Side-chain replacements in a minibinder for a bacterial amino acid-binding protein

Our target is an amino acid-binding protein from bacteria, with this sequence: MKIKQVSIFIENKAGTLSAPCKLLSDAGINIVTLCLADTNDFGIMRLIVKDWQKAKKLLESKDYAVKITDVVAIEVEDRPGGLASILSVLEKSKLNVEYMYAFTSGKNGRAVLVFCFENPDEAVQILSSKGINVLGETHIFQK

We start from this 70-residue binder: SREERRRRLLRRLRRQYGRRLRRAVKVKDEGVRKRRIFFLGKEQFRKMIDLFSDQQILRILAAMVEEEAQ

Predicted complex (target, then binder):
């Protein structure tokens, strides 16, 4: 199961991060997690929010460049070796990862990682076949 | 084909962005610099959004800035 990430393209300058966050906050949109990727001149704010359609419309109404990106949420054991185990499976399966970042911790001592794969549908199929717990929107937005 | 459309868009964008990026890099006004990502218009970015991942778009923009700086 894939989930939606909101990618906001920004200039890499002071003050460019707070404005879109305040815009979403003022509209009652909770940011579950975020990641920043950047170069010298540009960056991407990557956000996980429950109502991504509302977030996209709001951001675009303020002239932000927004892309909705398919990503895969994977549950790992929150203990030494948990991440390494997942990365070993990805390597052996020859899944091409474009990037990854941590999500807030899951339930019962388990962490959630977000992966962007070159081919997310293939990744979900392979990981599920190997018994890796791929989480959908219902699980990641559950309190 | 999708791959042909990708190549054609990249060639067009490199031509268009190269010229506009050189001008934008020299501008120090934060308001003008803030709009640089959309130089060639939102339509061109929408075409990129349809064809490339967010990471690929970031790499494309970075490469265009590097080439124009040389």
């Amino acid at each position: 199961m894939k989930i939606k990430q909101v990618s906001i393209f920004i200039e890499n300058k002071a003050g460019t991060l707070s404005a879109p966050c305040k815009l979403l906050s003022d509209a009652g949109i909770n940011i579950v997690t975020l990641c920043l990727a950047d170069t010298n001149d540009f960056g991407i704010m990557r956000l996980i929010v429950k109502d991504w359609q509302k977030a996209k419309k709001l951001l675009e109404s303020k002239d932000y460049a927004v892309k909705i990106t398919d990503v895969v949420a994977i549950e790992v054991e929150d203990r030494p070796g948990g991440l390494a185990s997942i990365l070993s499976v990805l390597e052996k399966s020859k899944l091409n990862v474009e990037y990854m970042y941590a999500f807030t911790s899951g339930k019962n001592g388990r962490a959630v990682l977000v992966f962007c794969f070159e081919n997310p549908d293939e990744a979900v199929q392979i990981l599920s076949s190997k018994g890796i717990n791929v989480l959908g929107e219902t699980h990641i937005f559950q309190k | 084909s999708r791959e042909e459309r990708r190549r054609r868009l990249l060639r067009r964008l490199r031509r268009q962005y190269g010229r506009r990026l050189r001008r934008a890099v020299k501008v120090k006004d934060e308001g003008v610099r803030k709009r640089r990502i959309f130089f060639l218009g939102k339509e061109q970015f929408r075409k990129m959004i349809d064809l490339f991942s967010d990471q690929q778009i970031l790499r494309i923009l970075a490469a265009m800035v590097e080439e124009e700086a040389q």

Every structure and binding effect here is a model's prediction, not a measurement.

Our first trial changes the binder's E to F at position 30, in helix 2, and S to A at position 53, in the following loop. The starting design, the current lead, has no reliable placement on the target, so its residues have no known partners. If we apply these replacements, predicted binding goes down. The variant also fails to settle.

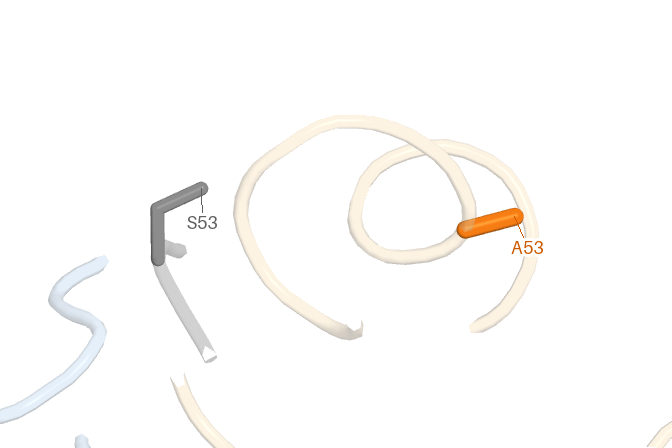
S to A at position 53, old binder overlaid on the new pose, with the old side chain gray, the new orange, and no target residue (otherwise blue) near enough to draw. The close-ups each come from a single predicted structure, whose polar contacts are dashed; the text counts only contacts that most of the models share.

Consider R to H at position 33, in helix 2, with L to F at position 61, in helix 3. This pair tends to worsen predicted binding. Both bring in rings, but no dependable contacts explain the loss.

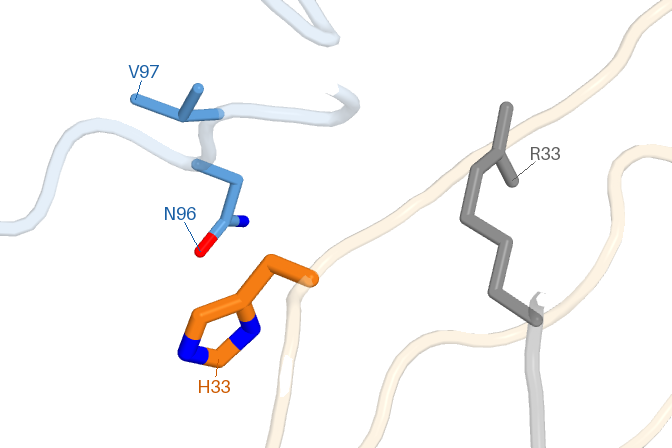
R to H at position 33, overlaid, with target N96 and V97.

Next come K to I at position 34, in helix 2, and S to V at position 53. The computed effect is unfavorable. Two polar side chains become greasy, and the placement stays uncertain.

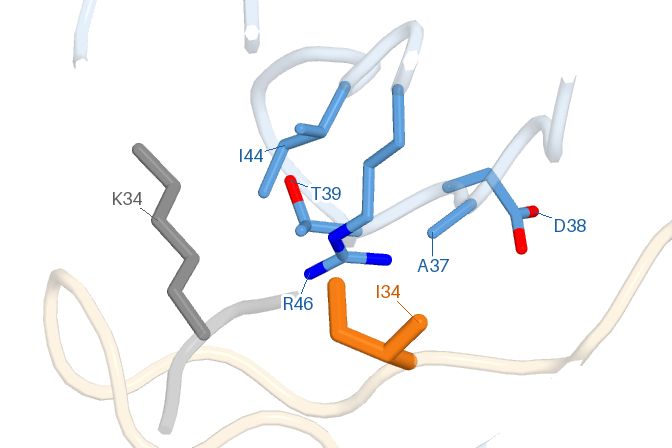
K to I at position 34, overlaid, with target A37, D38, T39, I44 and R46.

Now take F to A at position 52, in the loop, and L to N at position 58, in helix 3. The model calls this a likely setback. Giving up hydrophobic bulk may be the cost, though we have no firm pose to check.

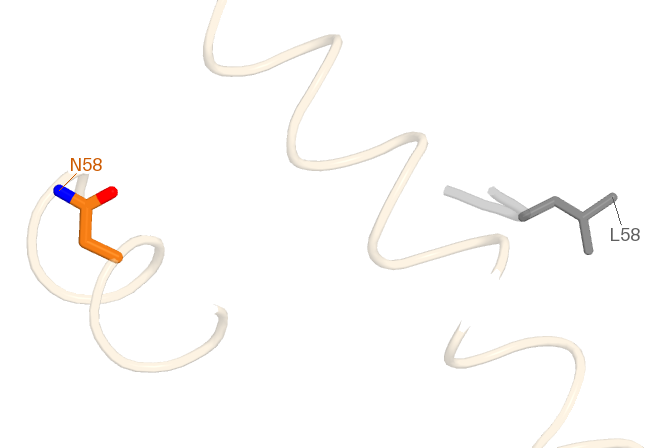
L to N at position 58, overlaid, with no target residue near enough to draw.

Within helix 3, we try I to L at position 57 and L to V at position 58. With these installed, we have a predicted inferior binder. Both replacements are conservative, and no trustworthy interface shows why they lose.

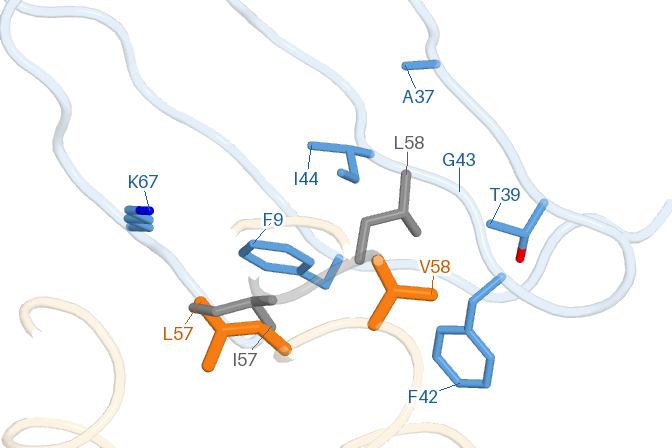
I to L at position 57 and L to V at position 58, with target residues including F9, F42 and I44.

The next trial puts R to N at position 36, in helix 2, alongside D to E at position 54, in helix 3. If we make both, expected binding falls. One removes a charge and the other lengthens an acid, leaving the binder unplaced.

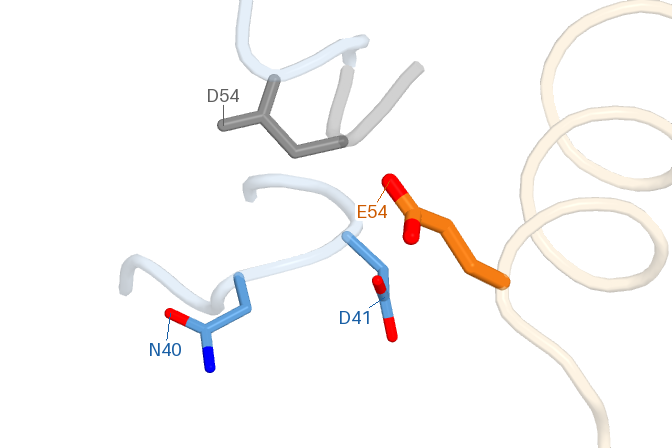
D to E at position 54, overlaid, with target N40 and D41.

Consider R to A at position 33 and I to L at position 37, both in helix 2. These tend to weaken modelled binding. Both residues generally suit helices, yet no reliable complex emerges.

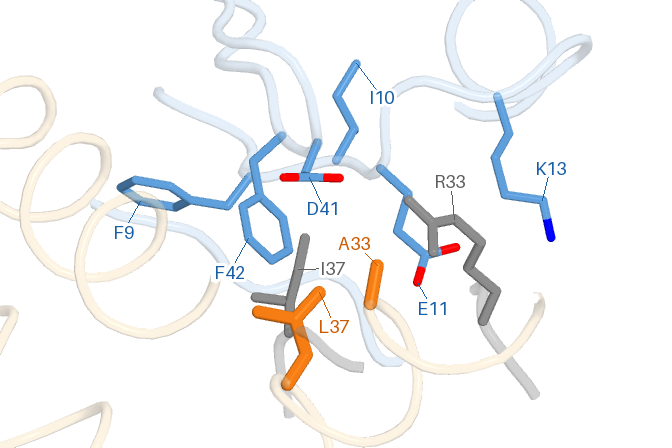
R to A at position 33 and I to L at position 37, with target residues including F9, E11 and F42.

We turn to I to L at position 49, in helix 2, and D to Q at position 54. The predicted effect is unfavorable. The lost negative charge could matter, but the pose is too uncertain to say.

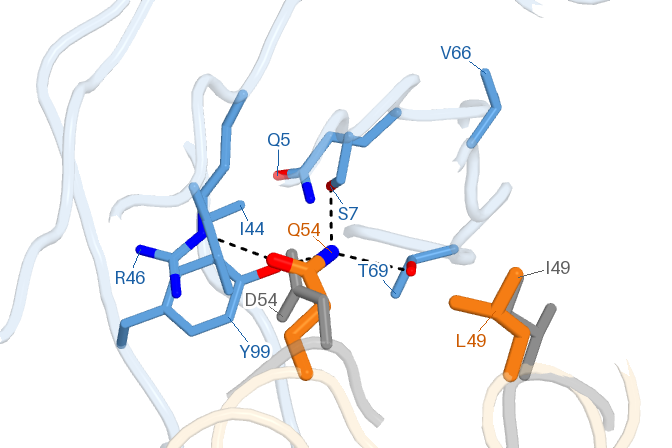
I to L at position 49 and D to Q at position 54, with target residues including Q5, S7, R46 and Y99.

Then we have K to V at position 34 and D to L at position 54. By prediction, this is likely a setback. Two charges give way to hydrocarbon, with no credible docking to show for it.

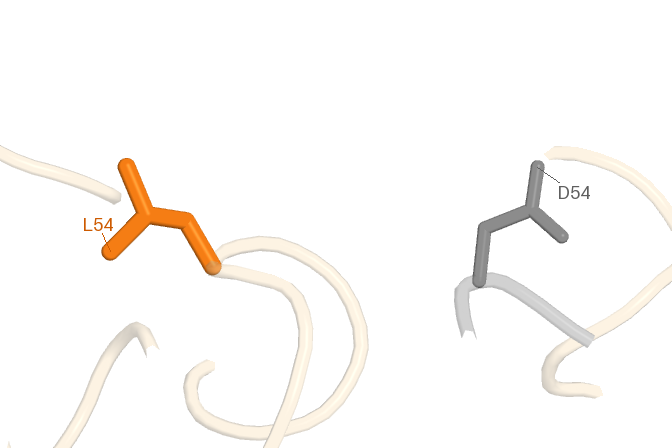
D to L at position 54, overlaid, with no target residue near enough to draw.

Another trial combines R to F at position 33 with Q to E at position 55, in helix 3. With these in place, the binder is expected to prove inferior. It loses net positive charge and still finds no definite site.

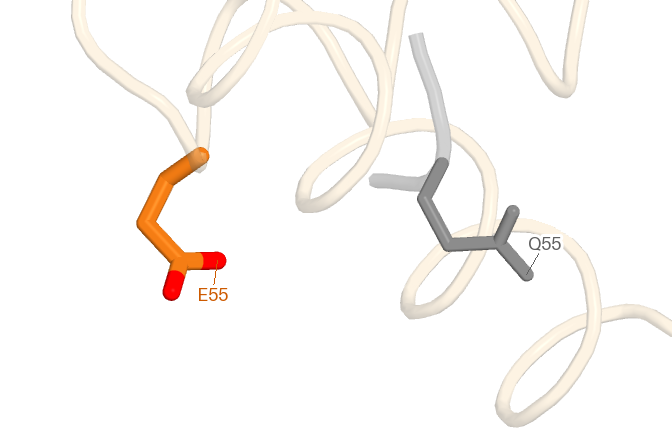
Q to E at position 55, overlaid, with no target residue near enough to draw.

In helix 2, we try R to Y at position 35 and F to D at position 38. If we apply them, computed binding drops. Trading a ring for an acid could sacrifice packing, though no dependable pose confirms it.

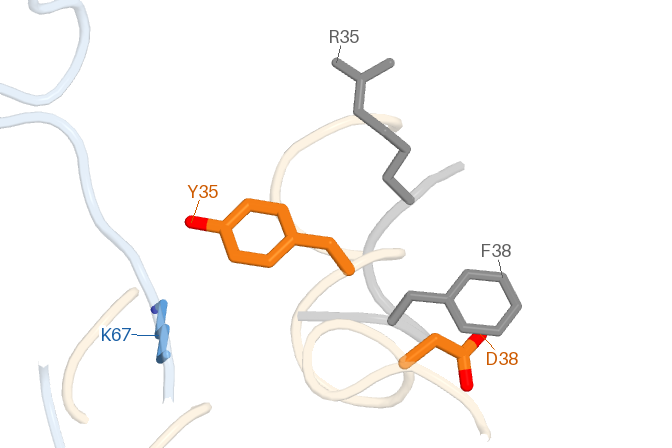
R to Y at position 35 and F to D at position 38, overlaid, with target K67.

Consider K to R at position 34 and A to K at position 62, in helix 3, neither of which has an assigned partner. The pair greatly improves predicted binding and becomes the current lead, now with a well-defined pose. Binder R34 hydrogen-bonds to the backbone of target K62 and D63 and rests against target Y64. The binder's new K62 lies against target T39. Arginine can donate several hydrogen bonds, which the earlier isoleucine and valine side chains cannot. That may help, but we cannot divide the credit between the replacements.

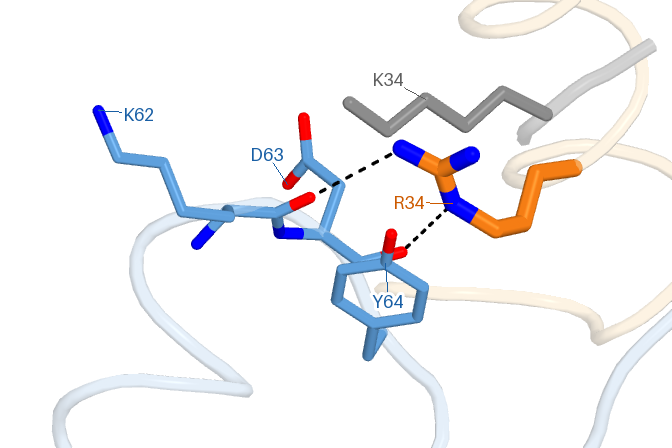
K to R at position 34, with target K62, D63 and Y64.

On this lead, we make I to V at position 37 and D to E at position 54. Binder I37 touches target E11 and F42. Binder D54 hydrogen-bonds to target Q5, S7 and Y99, forms a salt bridge with target R46, and nestles against that chain's S7, F9 and I44. The computed effect is strongly unfavorable, and the reliable pose disappears. An extra carbon may push the acid out of its network, or the smaller valine may loosen the packing.

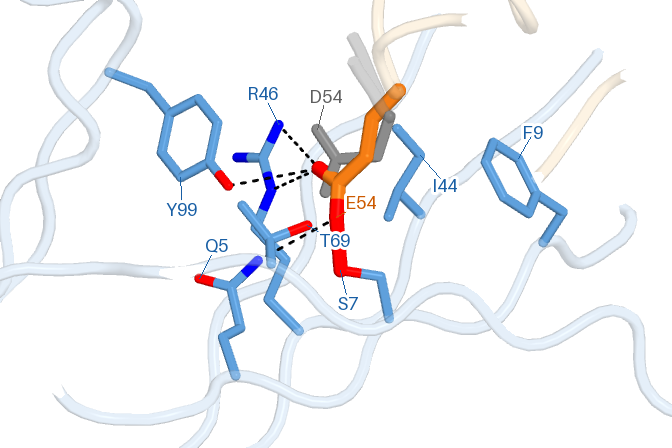
D to E at position 54, with target residues including Q5, S7, R46 and Y99.

Next we pair S to A at position 53 with D to L at position 54. Binder S53 hydrogen-bonds to target E98, and D54 holds the network we just saw. The model makes this a likely major setback, and the binder loses its placement. Neither new side chain can hydrogen-bond. Since glutamate, glutamine and leucine at 54 all appear in losing pairs, I infer that both length and charge may matter there.

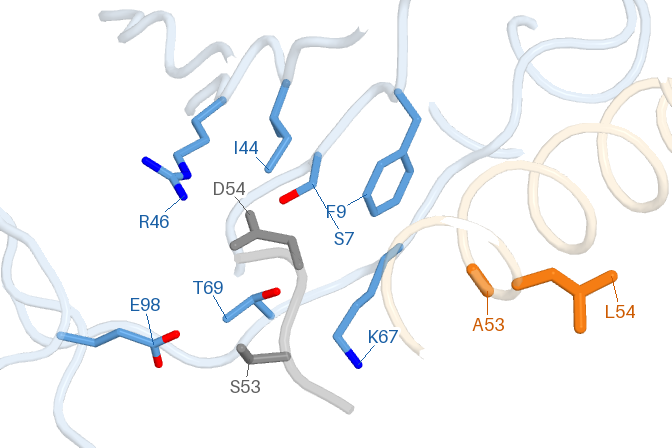
S to A at position 53 and D to L at position 54, laid onto the earlier pose, with target residues including S7, R46 and E98.

Now come I to L at position 49 and V to P at position 65, in helix 3. Binder I49 leans on target K67 and makes a backbone hydrogen bond to it, while binder V65 touches target F42. With both installed, the binder is predicted to be far inferior, with no settled pose. Proline lacks the amide hydrogen a helix needs and may distort this one, though leucine could also be responsible.

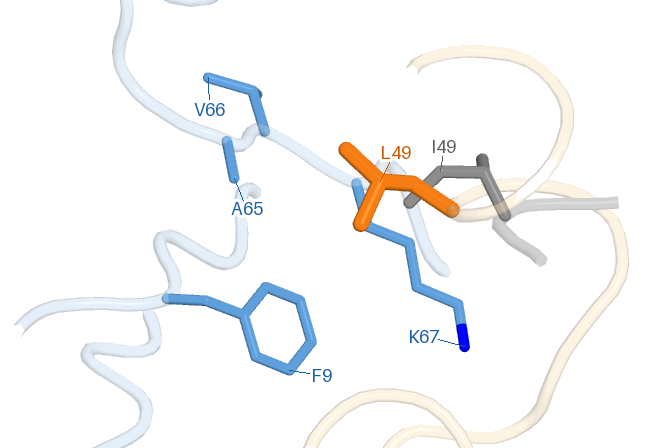
I to L at position 49, with target F9, A65, V66 and K67.

We try R to K at position 15, in helix 1, and Q to R at position 55. Binder R15 has no lasting target contact, while Q55 hydrogen-bonds to target R46. If we apply these, predicted binding rises sharply, and this becomes the current lead. Binder K15 also lacks a steady partner, but R55 hydrogen-bonds to the backbone of target E98 and lies along E98 and Y99. A long positive side chain plausibly suits that acidic, aromatic spot, consistent with glutamate's earlier showing, though neither replacement is tested alone.

The pose also shifts. Binder I37 gains target D41, and binder F38 gains target E11. Binder V25 leaves target F42, binder R33 loses its packing and salt bridge with target E11, and binder R35 comes near the like-charged target K13.

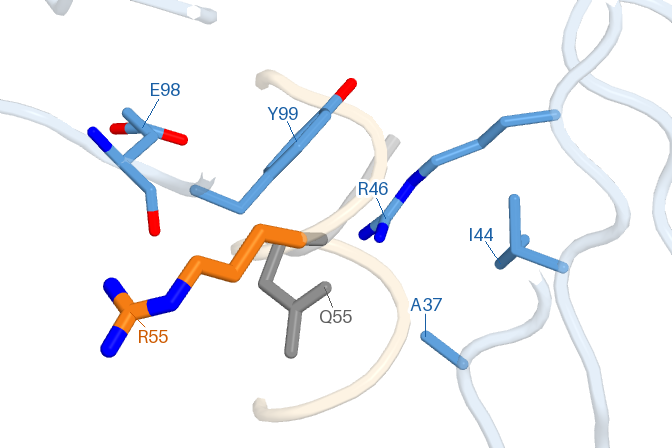
Q to R at position 55, with target A37, I44, R46, E98 and Y99.

That design is our best overall, predicted to bind far better than the start, and it carries K15, R34, R55 and K62: SREERRRRLLRRLRKQYGRRLRRAVKVKDEGVRRRRIFFLGKEQFRKMIDLFSDRQILRILKAMVEEEAQ

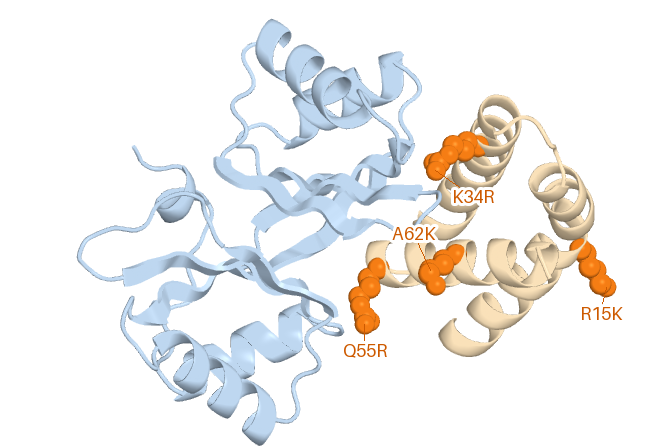
The final complex, with the target pale blue, the binder pale orange and the changed side chains as orange spheres.

So what does this target want? The predictions favor hydrophobic side chains from helices 2 and 3 over its strands. Binder F38, F45 and L61 cover target F9, and binder I37, L58, L61 and V65 gather around target F42. Binder I49 and F52 hold target K67 through backbone hydrogen bonds.

Around that packing, the predictions favor a short acid at binder position 54, facing target Q5, S7, R46 and Y99, with serine at 53 and arginine at 55 engaging target E98. They favor long basic side chains elsewhere: binder K42 and R46 pair with target D63, binder K62 meets target T39, and binder R34 now reaches the backbone of target N12. Judging from paired replacements, they disfavor lengthening or neutralizing binder D54, stripping the polarity from 34 or 53, shrinking the hydrophobic contacts, and putting proline into helix 3.